# Substitutions in a nanobody against a Bacteroidia hydrolase

The target is a hydrolase from Bacteroidia, or possibly one domain of it: MIIAVDFDGTIVQHRFPKIGKELPFATLTLKKLQEDGHRLILWTYRTGKLLDEAVQFCESKGVSFYAINKSFPEEKFDENAPRKIHADLFIDDRNVGGLPDWGEIFQMIREMSGK

The starting nanobody, numbered sequentially along its chain: ELQLVESGGGLVQAGGSLTVSCAASGFTFSRYQMGWSRQAPGKERELVAYIYLDGTTAYEDTVKGRFTISRDNAKNTLYLQMNSLKPEDTAMYYCARGSDKNPNALYWGQGTQVTVSG

Co-folded model of the target and the binder:
Amino acid sequence: MIIAVDFDGTIVQHRFPKIGKELPFATLTLKKLQEDGHRLILWTYRTGKLLDEAVQFCESKGVSFYAINKSFPEEKFDENAPRKIHADLFIDDRNVGGLPDWGEIFQMIREMSGK
Amino acid sequence: ELQLVESGGGLVQAGGSLTVSCAASGFTFSRYQMGWSRQAPGKERELVAYIYLDGTTAYEDTVKGRFTISRDNAKNTLYLQMNSLKPEDTAMYYCARGSDKNPNALYWGQGTQVTVSG
């Protein structure tokens, strides 16, 4: 699957513009999802240097994004295209149900993938 | 009351092996993903191994291949088998339960000390 993941409040505690403490199991679970063949998109409010810092934090933990604030790496801005990125699943602490713990997130993704 | 009680720590020579255990009570053990964290003196606590409900495991790179996490749901017990121990593995080892609705709440016990000499 292609999975869009927020940063502040989802991977780390929300301390914007600073990077908060990692939420329990977040990066270990994201690494495991990548190993299982899922593609990760970073879908974040951060821009510029603050975005670079978030990407660097995740890379230091072994998490590499397929695309950043885009549906795919080569996507170029088009004011006539949908603003929402194209992904199979969105992981965000501000979803109406809130953020499950990262262990539950992994199990939900396994069930969605038929595993 | 939720309790996590770690045991089995001790002094071991470099290259040796040790298993630590975590006895869990006060919650339905089989319904939670579990992990091991460790804290060396003067360092922040780090998560080193994690086991998902379906039995899938994940490890930090520094312990991958040497450590094995497992659980026995019938005994409400989590294990960490540590092989090829290095002095860098010296730390207080904590059993950790996955968070509930408070994303900052990671529950753990008092820990068990593992000291690797040599």

Every structure here, like every gain, loss or tie, is computed rather than measured.

## 1. Y50H+T56F

Where does Y50H+T56F land relative to the starting design, our first incumbent? Below it in predicted binding.

In the binder's CDR2 loop, Tyr50 rests against target Phe25 and Gly103, while Thr56 touches target Lys32 and Phe106 and hydrogen-bonds to target Arg110. Histidine offers a smaller ring and phenylalanine lacks a hydroxyl, so either could hurt, but the variant cannot be placed reliably.

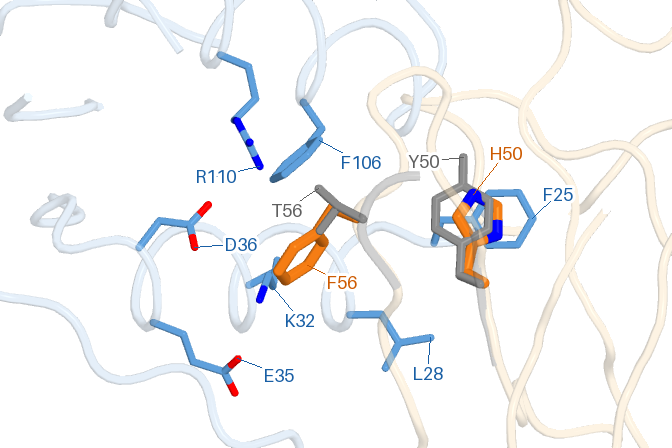
Y50H+T56F overlaid on the incumbent's pose near target Phe25, Lys32, Phe106 and Arg110, with old side chains gray, new ones orange and target residues blue. Dashes in these pictures mark polar contacts in a single prediction; the discussion ignores those that don't recur across predictions.

## 2. L53R+G98T

With L53R+G98T, is predicted binding tightened or loosened? Greatly tightened, and this variant becomes the incumbent.

In CDR2, Arg53 keeps leucine's contact with target Gln107 and adds a salt bridge to target Glu104. In CDR3, Thr98 reaches target Asp101, where glycine had no steady partner. Together they seem to outweigh a lost hydrogen bond from binder Gln33 to the backbone of target Gly103.

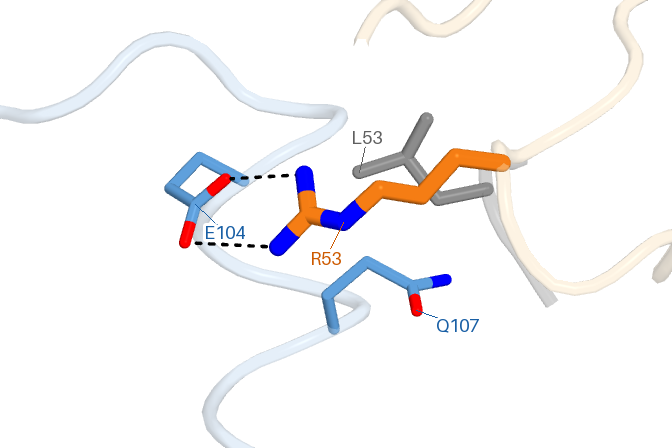
L53R beside target Glu104 and Gln107.

## 3. Y52N+Y59W

Does Y52N+Y59W improve on the incumbent? No, predicted binding declines sharply.

Both positions lie in CDR2. Tyr52 hydrogen-bonds to target Thr29 and lies against target Gly103 and Phe106, whereas Tyr59 only grazes target Leu28 and Lys31. Asparagine may be too short to replace Tyr52, though with no dependable pose the bulky tryptophan remains a suspect too.

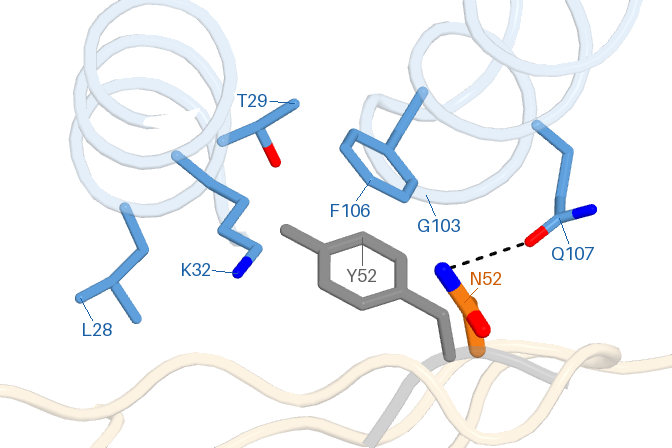
Y52N near target Thr29, Gly103 and Phe106.

## 4. Q33K+Y50W

Does Q33K+Y50W make the association less stable? Yes, it is predicted to be far less stable.

Gln33 in CDR1 and Tyr50 in CDR2 both meet target Gly103, and the tyrosine also touches target Phe25. Glycine allows a close approach, so a longer lysine or wider tryptophan could crowd this spot. The variant's own contacts are uncertain.

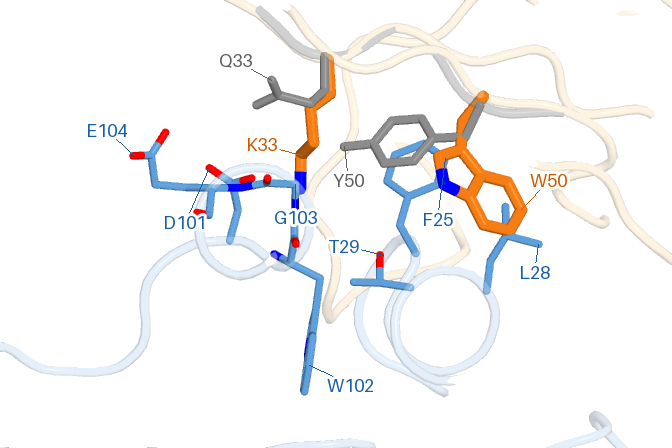
Q33K+Y50W overlaid on the incumbent's pose near target Phe25 and Gly103.

## 5. Y52P

Would Y52P compromise the binder's hold? Yes, severely, according to the prediction.

This substitution isolates binder Tyr52. Proline offers neither a hydroxyl for target Thr29 nor an aromatic ring for target Gly103 and Phe106, and it may distort CDR2. No convincing arrangement of the complex emerges.

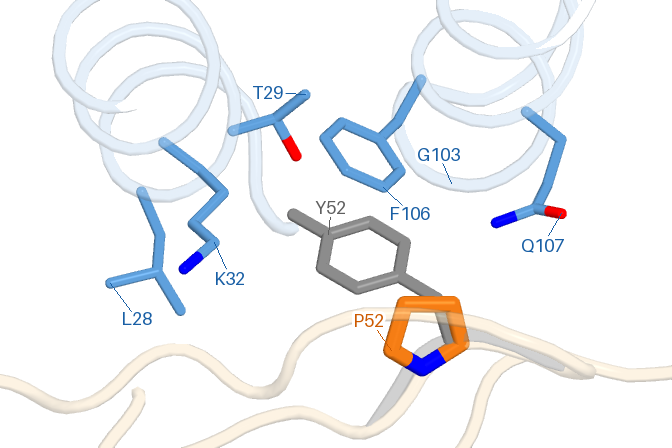
Y52P overlaid on the incumbent's pose near target Thr29, Gly103 and Phe106.

## 6. N104Y+L106F

Does N104Y+L106F strengthen or weaken the modelled complex? It weakens it greatly.

In CDR3, Tyr104 retains asparagine's contact with target Leu23, reaches target Gln13 and hydrogen-bonds to the backbone of target Gly9. Binder Phe106 meets target Pro24 and Phe25, just as leucine does. These contacts do not explain the decline: touching more of the target need not mean fitting it better.

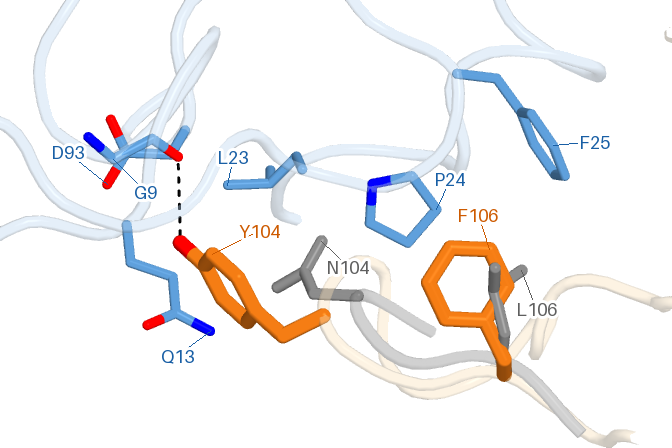
N104Y+L106F beside target Gly9, Gln13, Leu23, Pro24 and Phe25.

## 7. Q33L+D54Q

Where does Q33L+D54Q land relative to the incumbent? Far below it in predicted binding.

Asp54 in CDR2 touches target Gln107 and forms a salt bridge with target Arg110, which neutral glutamine cannot reproduce. Binder Leu33 also replaces a polar side chain beside target Gly103. The lost charge is a plausible cause, but the variant has no trustworthy pose.

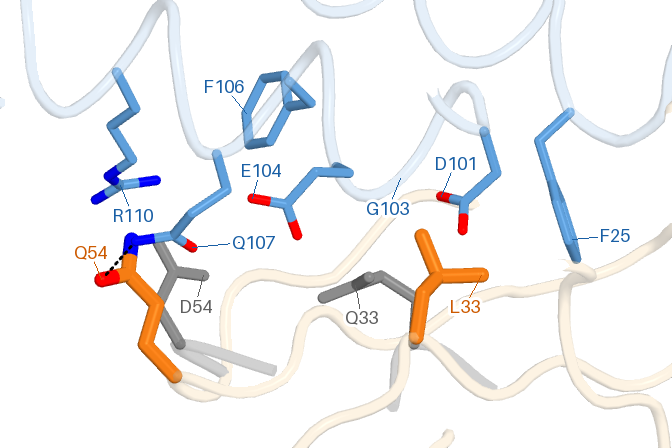
Q33L+D54Q near target Gly103, Gln107 and Arg110.

## 8. D100G

With D100G, is binding tightened or loosened? Tightened, by the look of the prediction, making this the new incumbent.

Asp100 in CDR3 has no steady partner, whereas Gly100 hydrogen-bonds through its backbone to target Asp101, as binder Ser99 now does too. Binder Tyr50 gains a hydrogen bond to the backbone of target Gly103 and binder Pro103 meets target Pro100, although binder Asn104 leaves target Leu23. Removing a negative charge probably lets the loop settle against this acidic patch.

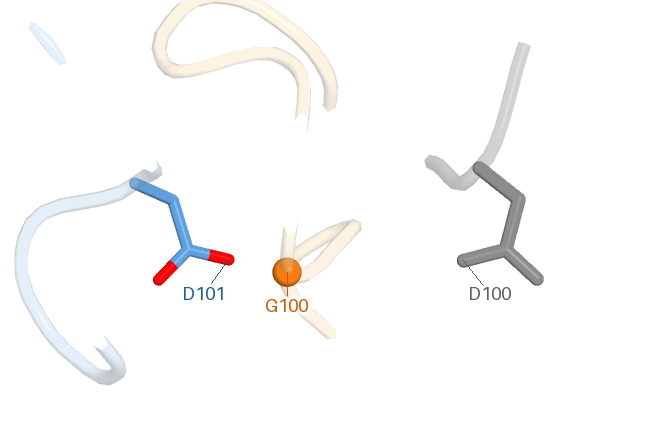
D100G beside target Asp101, with the previous binder overlaid on the new pose.

## 9. Y52L+G100K

Compared with the incumbent, does Y52L+G100K improve binding? No, computed binding falls steeply.

Binder Leu52 touches target Gly103, Phe106 and Gln107 but cannot hydrogen-bond to target Thr29, and nearby binder Thr56 loses its packing. Binder Lys100 merely brushes target Asp101, without glycine's backbone hydrogen bond. Both loops give something up, so either substitution may be responsible.

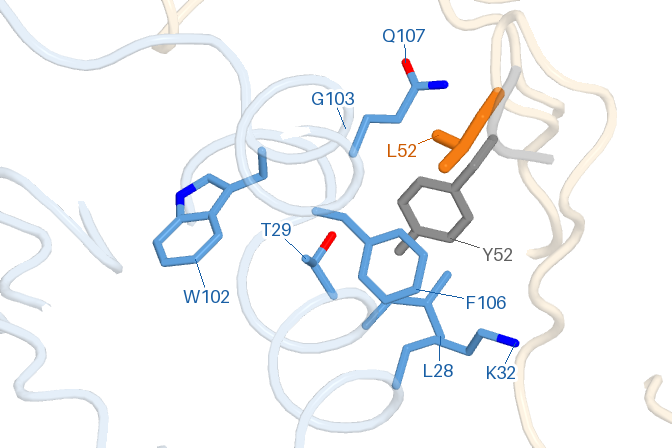
Y52L beside target Thr29, Gly103, Phe106 and Gln107.

## 10. L106I

Would L106I compromise the hold on the target? Probably not; the predicted hold is about the same, and the incumbent stays.

Leucine and isoleucine both touch target Pro24 from this CDR3 position. They are equally large and similarly hydrophobic, and the different branching seems to matter little.

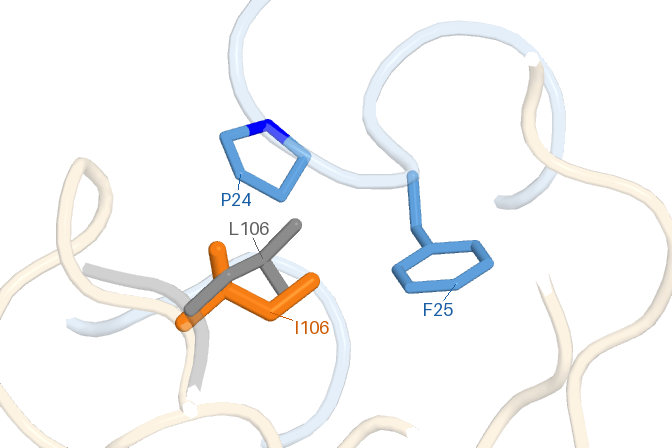
L106I beside target Pro24 and Phe25.

## 11. T56Y+T98H

Does T56Y+T98H strengthen or weaken the complex? It is predicted to weaken it considerably.

Each binder threonine combines packing with a hydrogen bond: Thr56 bonds to target Arg110, and Thr98, lying against target Phe25, bonds to target Asp101. Larger rings may not fit the same geometry, although the variant's placement is too uncertain to tell.

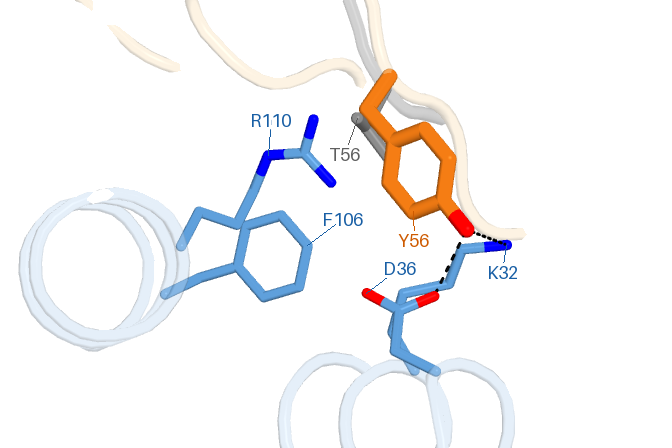
T56Y near target Lys32, Phe106 and Arg110.

## 12. D54T

Where does D54T land against the incumbent? Far below it in expected binding.

Binder Asp54 hydrogen-bonds to target Gln107 and pairs with target Arg110. Threonine is uncharged and branches close to the backbone, and the variant finds no well-defined position. With nothing else changed, this is the clearest sign that the carboxylate matters.

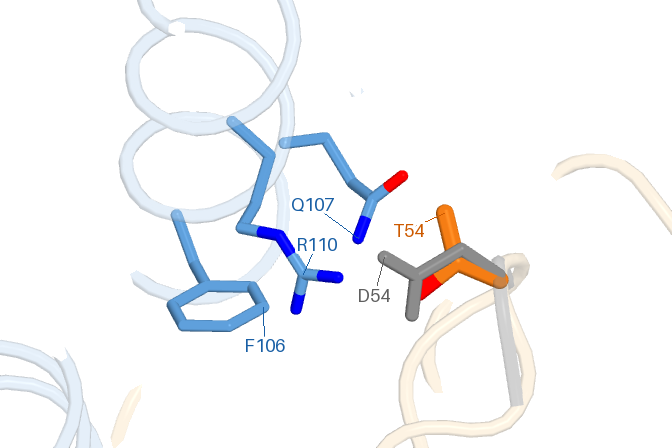
D54T overlaid on the incumbent's pose near target Phe106, Gln107 and Arg110.

## 13. Q33N+N104Y

With Q33N+N104Y, is modelled binding tightened or loosened? Tightened, and both substitutions pass into the new incumbent.

The shorter binder Asn33 still touches target Gly103. Binder Tyr104 settles against target Gln13 and Leu23, which asparagine only skims. Elsewhere, hydrogen bonds rearrange: the backbone of binder Tyr59 engages target Lys31, for example, while binder Tyr50 loses its bond to target Gly103.

Neither substitution earns the credit alone. Still, the result suggests that L106F is the liability in variant 6, although the surrounding sequence differs.

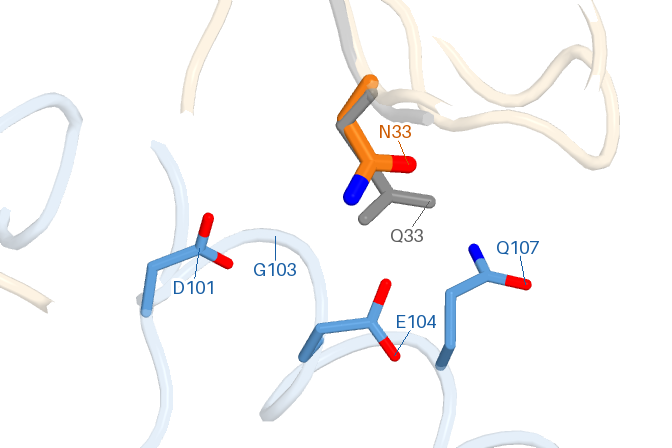
Q33N beside target Asp101, Gly103 and Glu104.

## 14. Y52F+R53S

Does Y52F+R53S improve on the incumbent's binding? No, predicted binding declines.

Binder Phe52 keeps a ring against target Gly103 and Phe106 but lacks the hydroxyl that bonds to target Thr29. Binder Ser53 gives up the salt bridge to target Glu104 and scarcely reaches target Gln107. The ring alone apparently cannot make up for these polar losses.

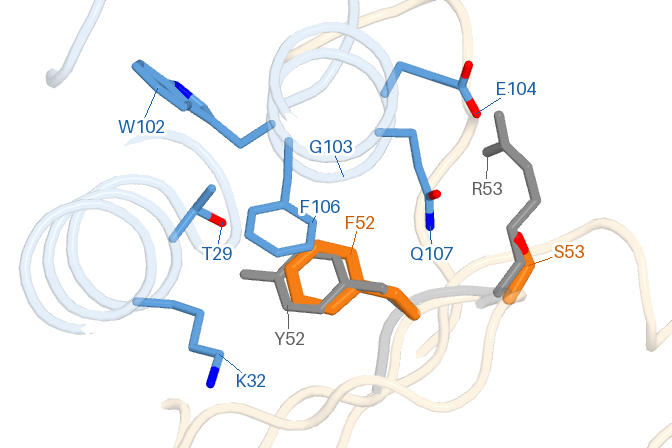
Y52F+R53S beside target Thr29, Glu104, Phe106 and Gln107.

## 15. T98Y+S99L

Does T98Y+S99L destabilize the association? Yes, its computed stability drops a long way.

Binder Tyr98 trades threonine's hydrogen bond to target Asp101 for bonds to the backbone of target Pro24 and Trp102. Meanwhile, binder Leu99 and Gly100 lose backbone bonding to target Asp101, and binder Pro103 leaves target Pro100. The larger side chains may push CDR3 out of a better fit.

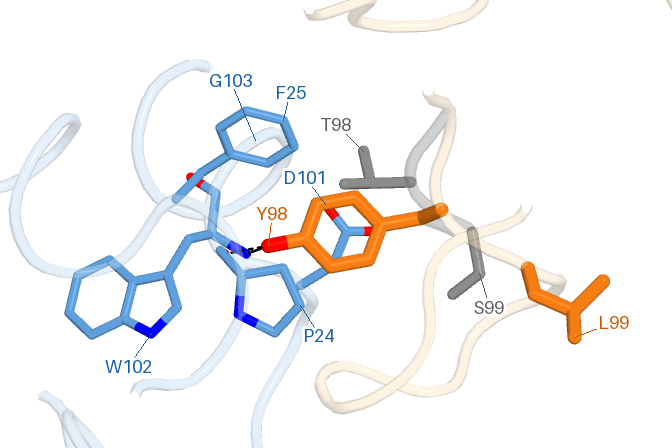
T98Y+S99L beside target Pro24, Phe25, Asp101 and Trp102.

## 16. Y59I+Y104P

Would Y59I+Y104P compromise the binder's grip? Yes, the grip is expected to loosen.

Binder Ile59 loses the backbone hydrogen bond to target Lys31 and only grazes target Leu28. Binder Pro104 meets target Leu99 and Asp101 instead of Gln13 and Leu23, while binder Pro103 loses target Leu99 and Pro100. Consecutive prolines may redirect CDR3, and new hydrogen bonds from binder Asn33 and Tyr50 seem insufficient compensation.

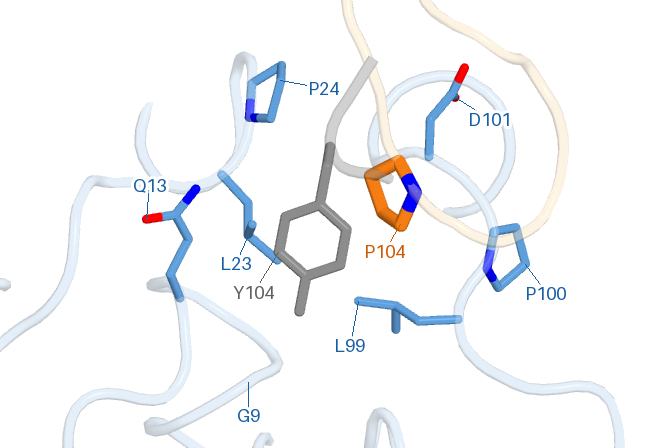
Y104P among target Gln13, Leu23, Leu99 and Asp101.

## 17. G100R

Does G100R strengthen or weaken the predicted complex? Neither appreciably, so the incumbent keeps glycine.

Binder Arg100 forms a salt bridge with target Glu104, but backbone hydrogen bonds from binder positions 99 and 100 to target Asp101 disappear, as does that from binder Tyr59 to target Lys31. Gain and loss plausibly cancel. The tie also fits the idea that D100G helps by removing an acid.

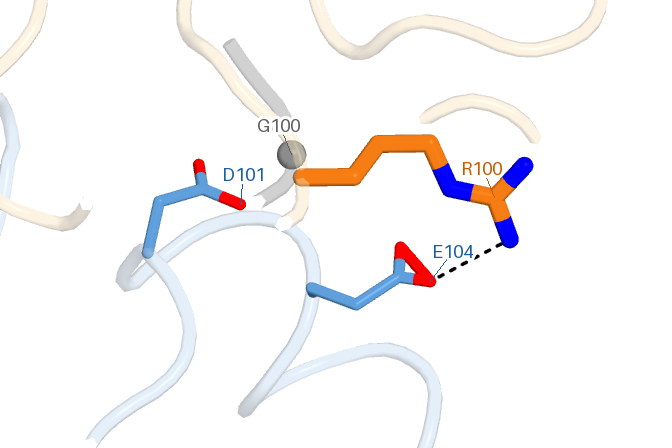
G100R beside target Asp101 and Glu104.

## 18. Y50T+N102K

Where does Y50T+N102K land relative to the incumbent? Far below it in modelled binding.

Binder Thr50 still touches target Phe25 but no longer spans to target Gly103, and binder Tyr52 loses its packing against target Thr29. In CDR3, Lys102 has no steady partner, where asparagine brushes target Asp101. Losing the ring looks the likelier cause, though lysine may also disturb its loop, since binder Ser99 releases target Asp101.

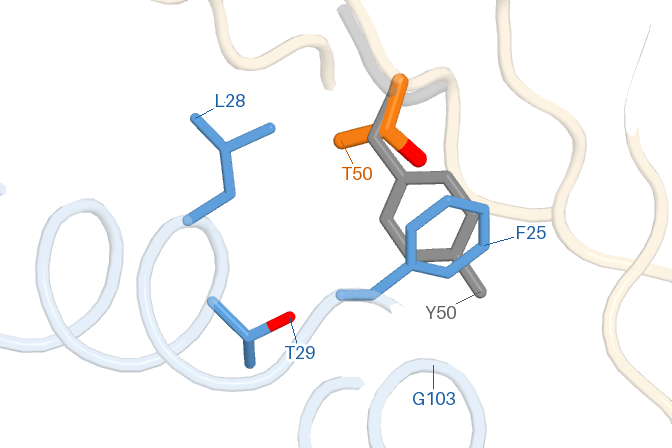
Y50T near target Phe25, Thr29 and Gly103.

## What the predictions favor

The best design is variant 13, which carries Q33N+L53R+G98T+D100G+N104Y. Its interface is confidently modelled, and it is predicted to bind far better than the start.

Its sequence is: ELQLVESGGGLVQAGGSLTVSCAASGFTFSRYNMGWSRQAPGKERELVAYIYRDGTTAYEDTVKGRFTISRDNAKNTLYLQMNSLKPEDTAMYYCARTSGKNPYALYWGQGTQVTVSG

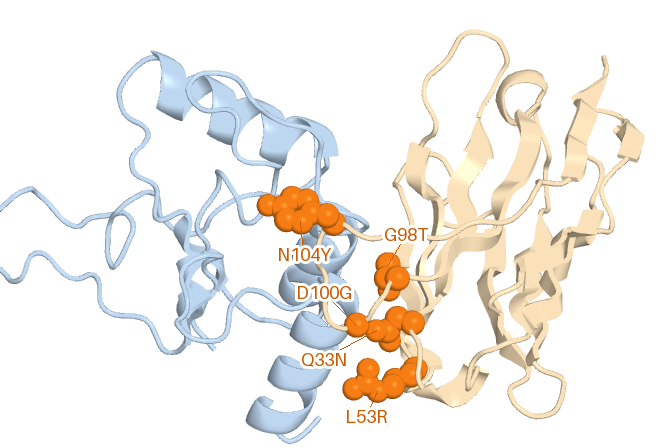
The whole final complex, with the target pale blue, the binder pale orange and side chains that differ from the start as orange spheres.

The predictions favor a CDR2 that combines aromatic packing with matched charges. Binder Tyr50 and Tyr52 cover target Phe25, Gly103 and Phe106, with the latter tyrosine's hydroxyl reaching target Thr29. Position 53 suits a positive side chain facing target Glu104, while 54 and 56 suit an acid and a small hydroxyl side chain facing target Arg110. Framework Asp61 and Lys64 pair with target Lys31 and Glu35, though no variant tests them.

In CDR3, they favor compact residues at 98 and 99 that hydrogen-bond to target Asp101, glycine or arginine at 100, and leucine or isoleucine at 106 against target Pro24. Binder Tyr104, lying on target Gln13 and Leu23, is favored in combination with Asn33 in CDR1.

The predictions argue against an acid at binder position 100 and against giving up binder Tyr52 or Asp54. Replacing binder Tyr50 or putting rings at binder positions 56, 98 or 106 also looks unfavorable, although that evidence comes only from paired substitutions.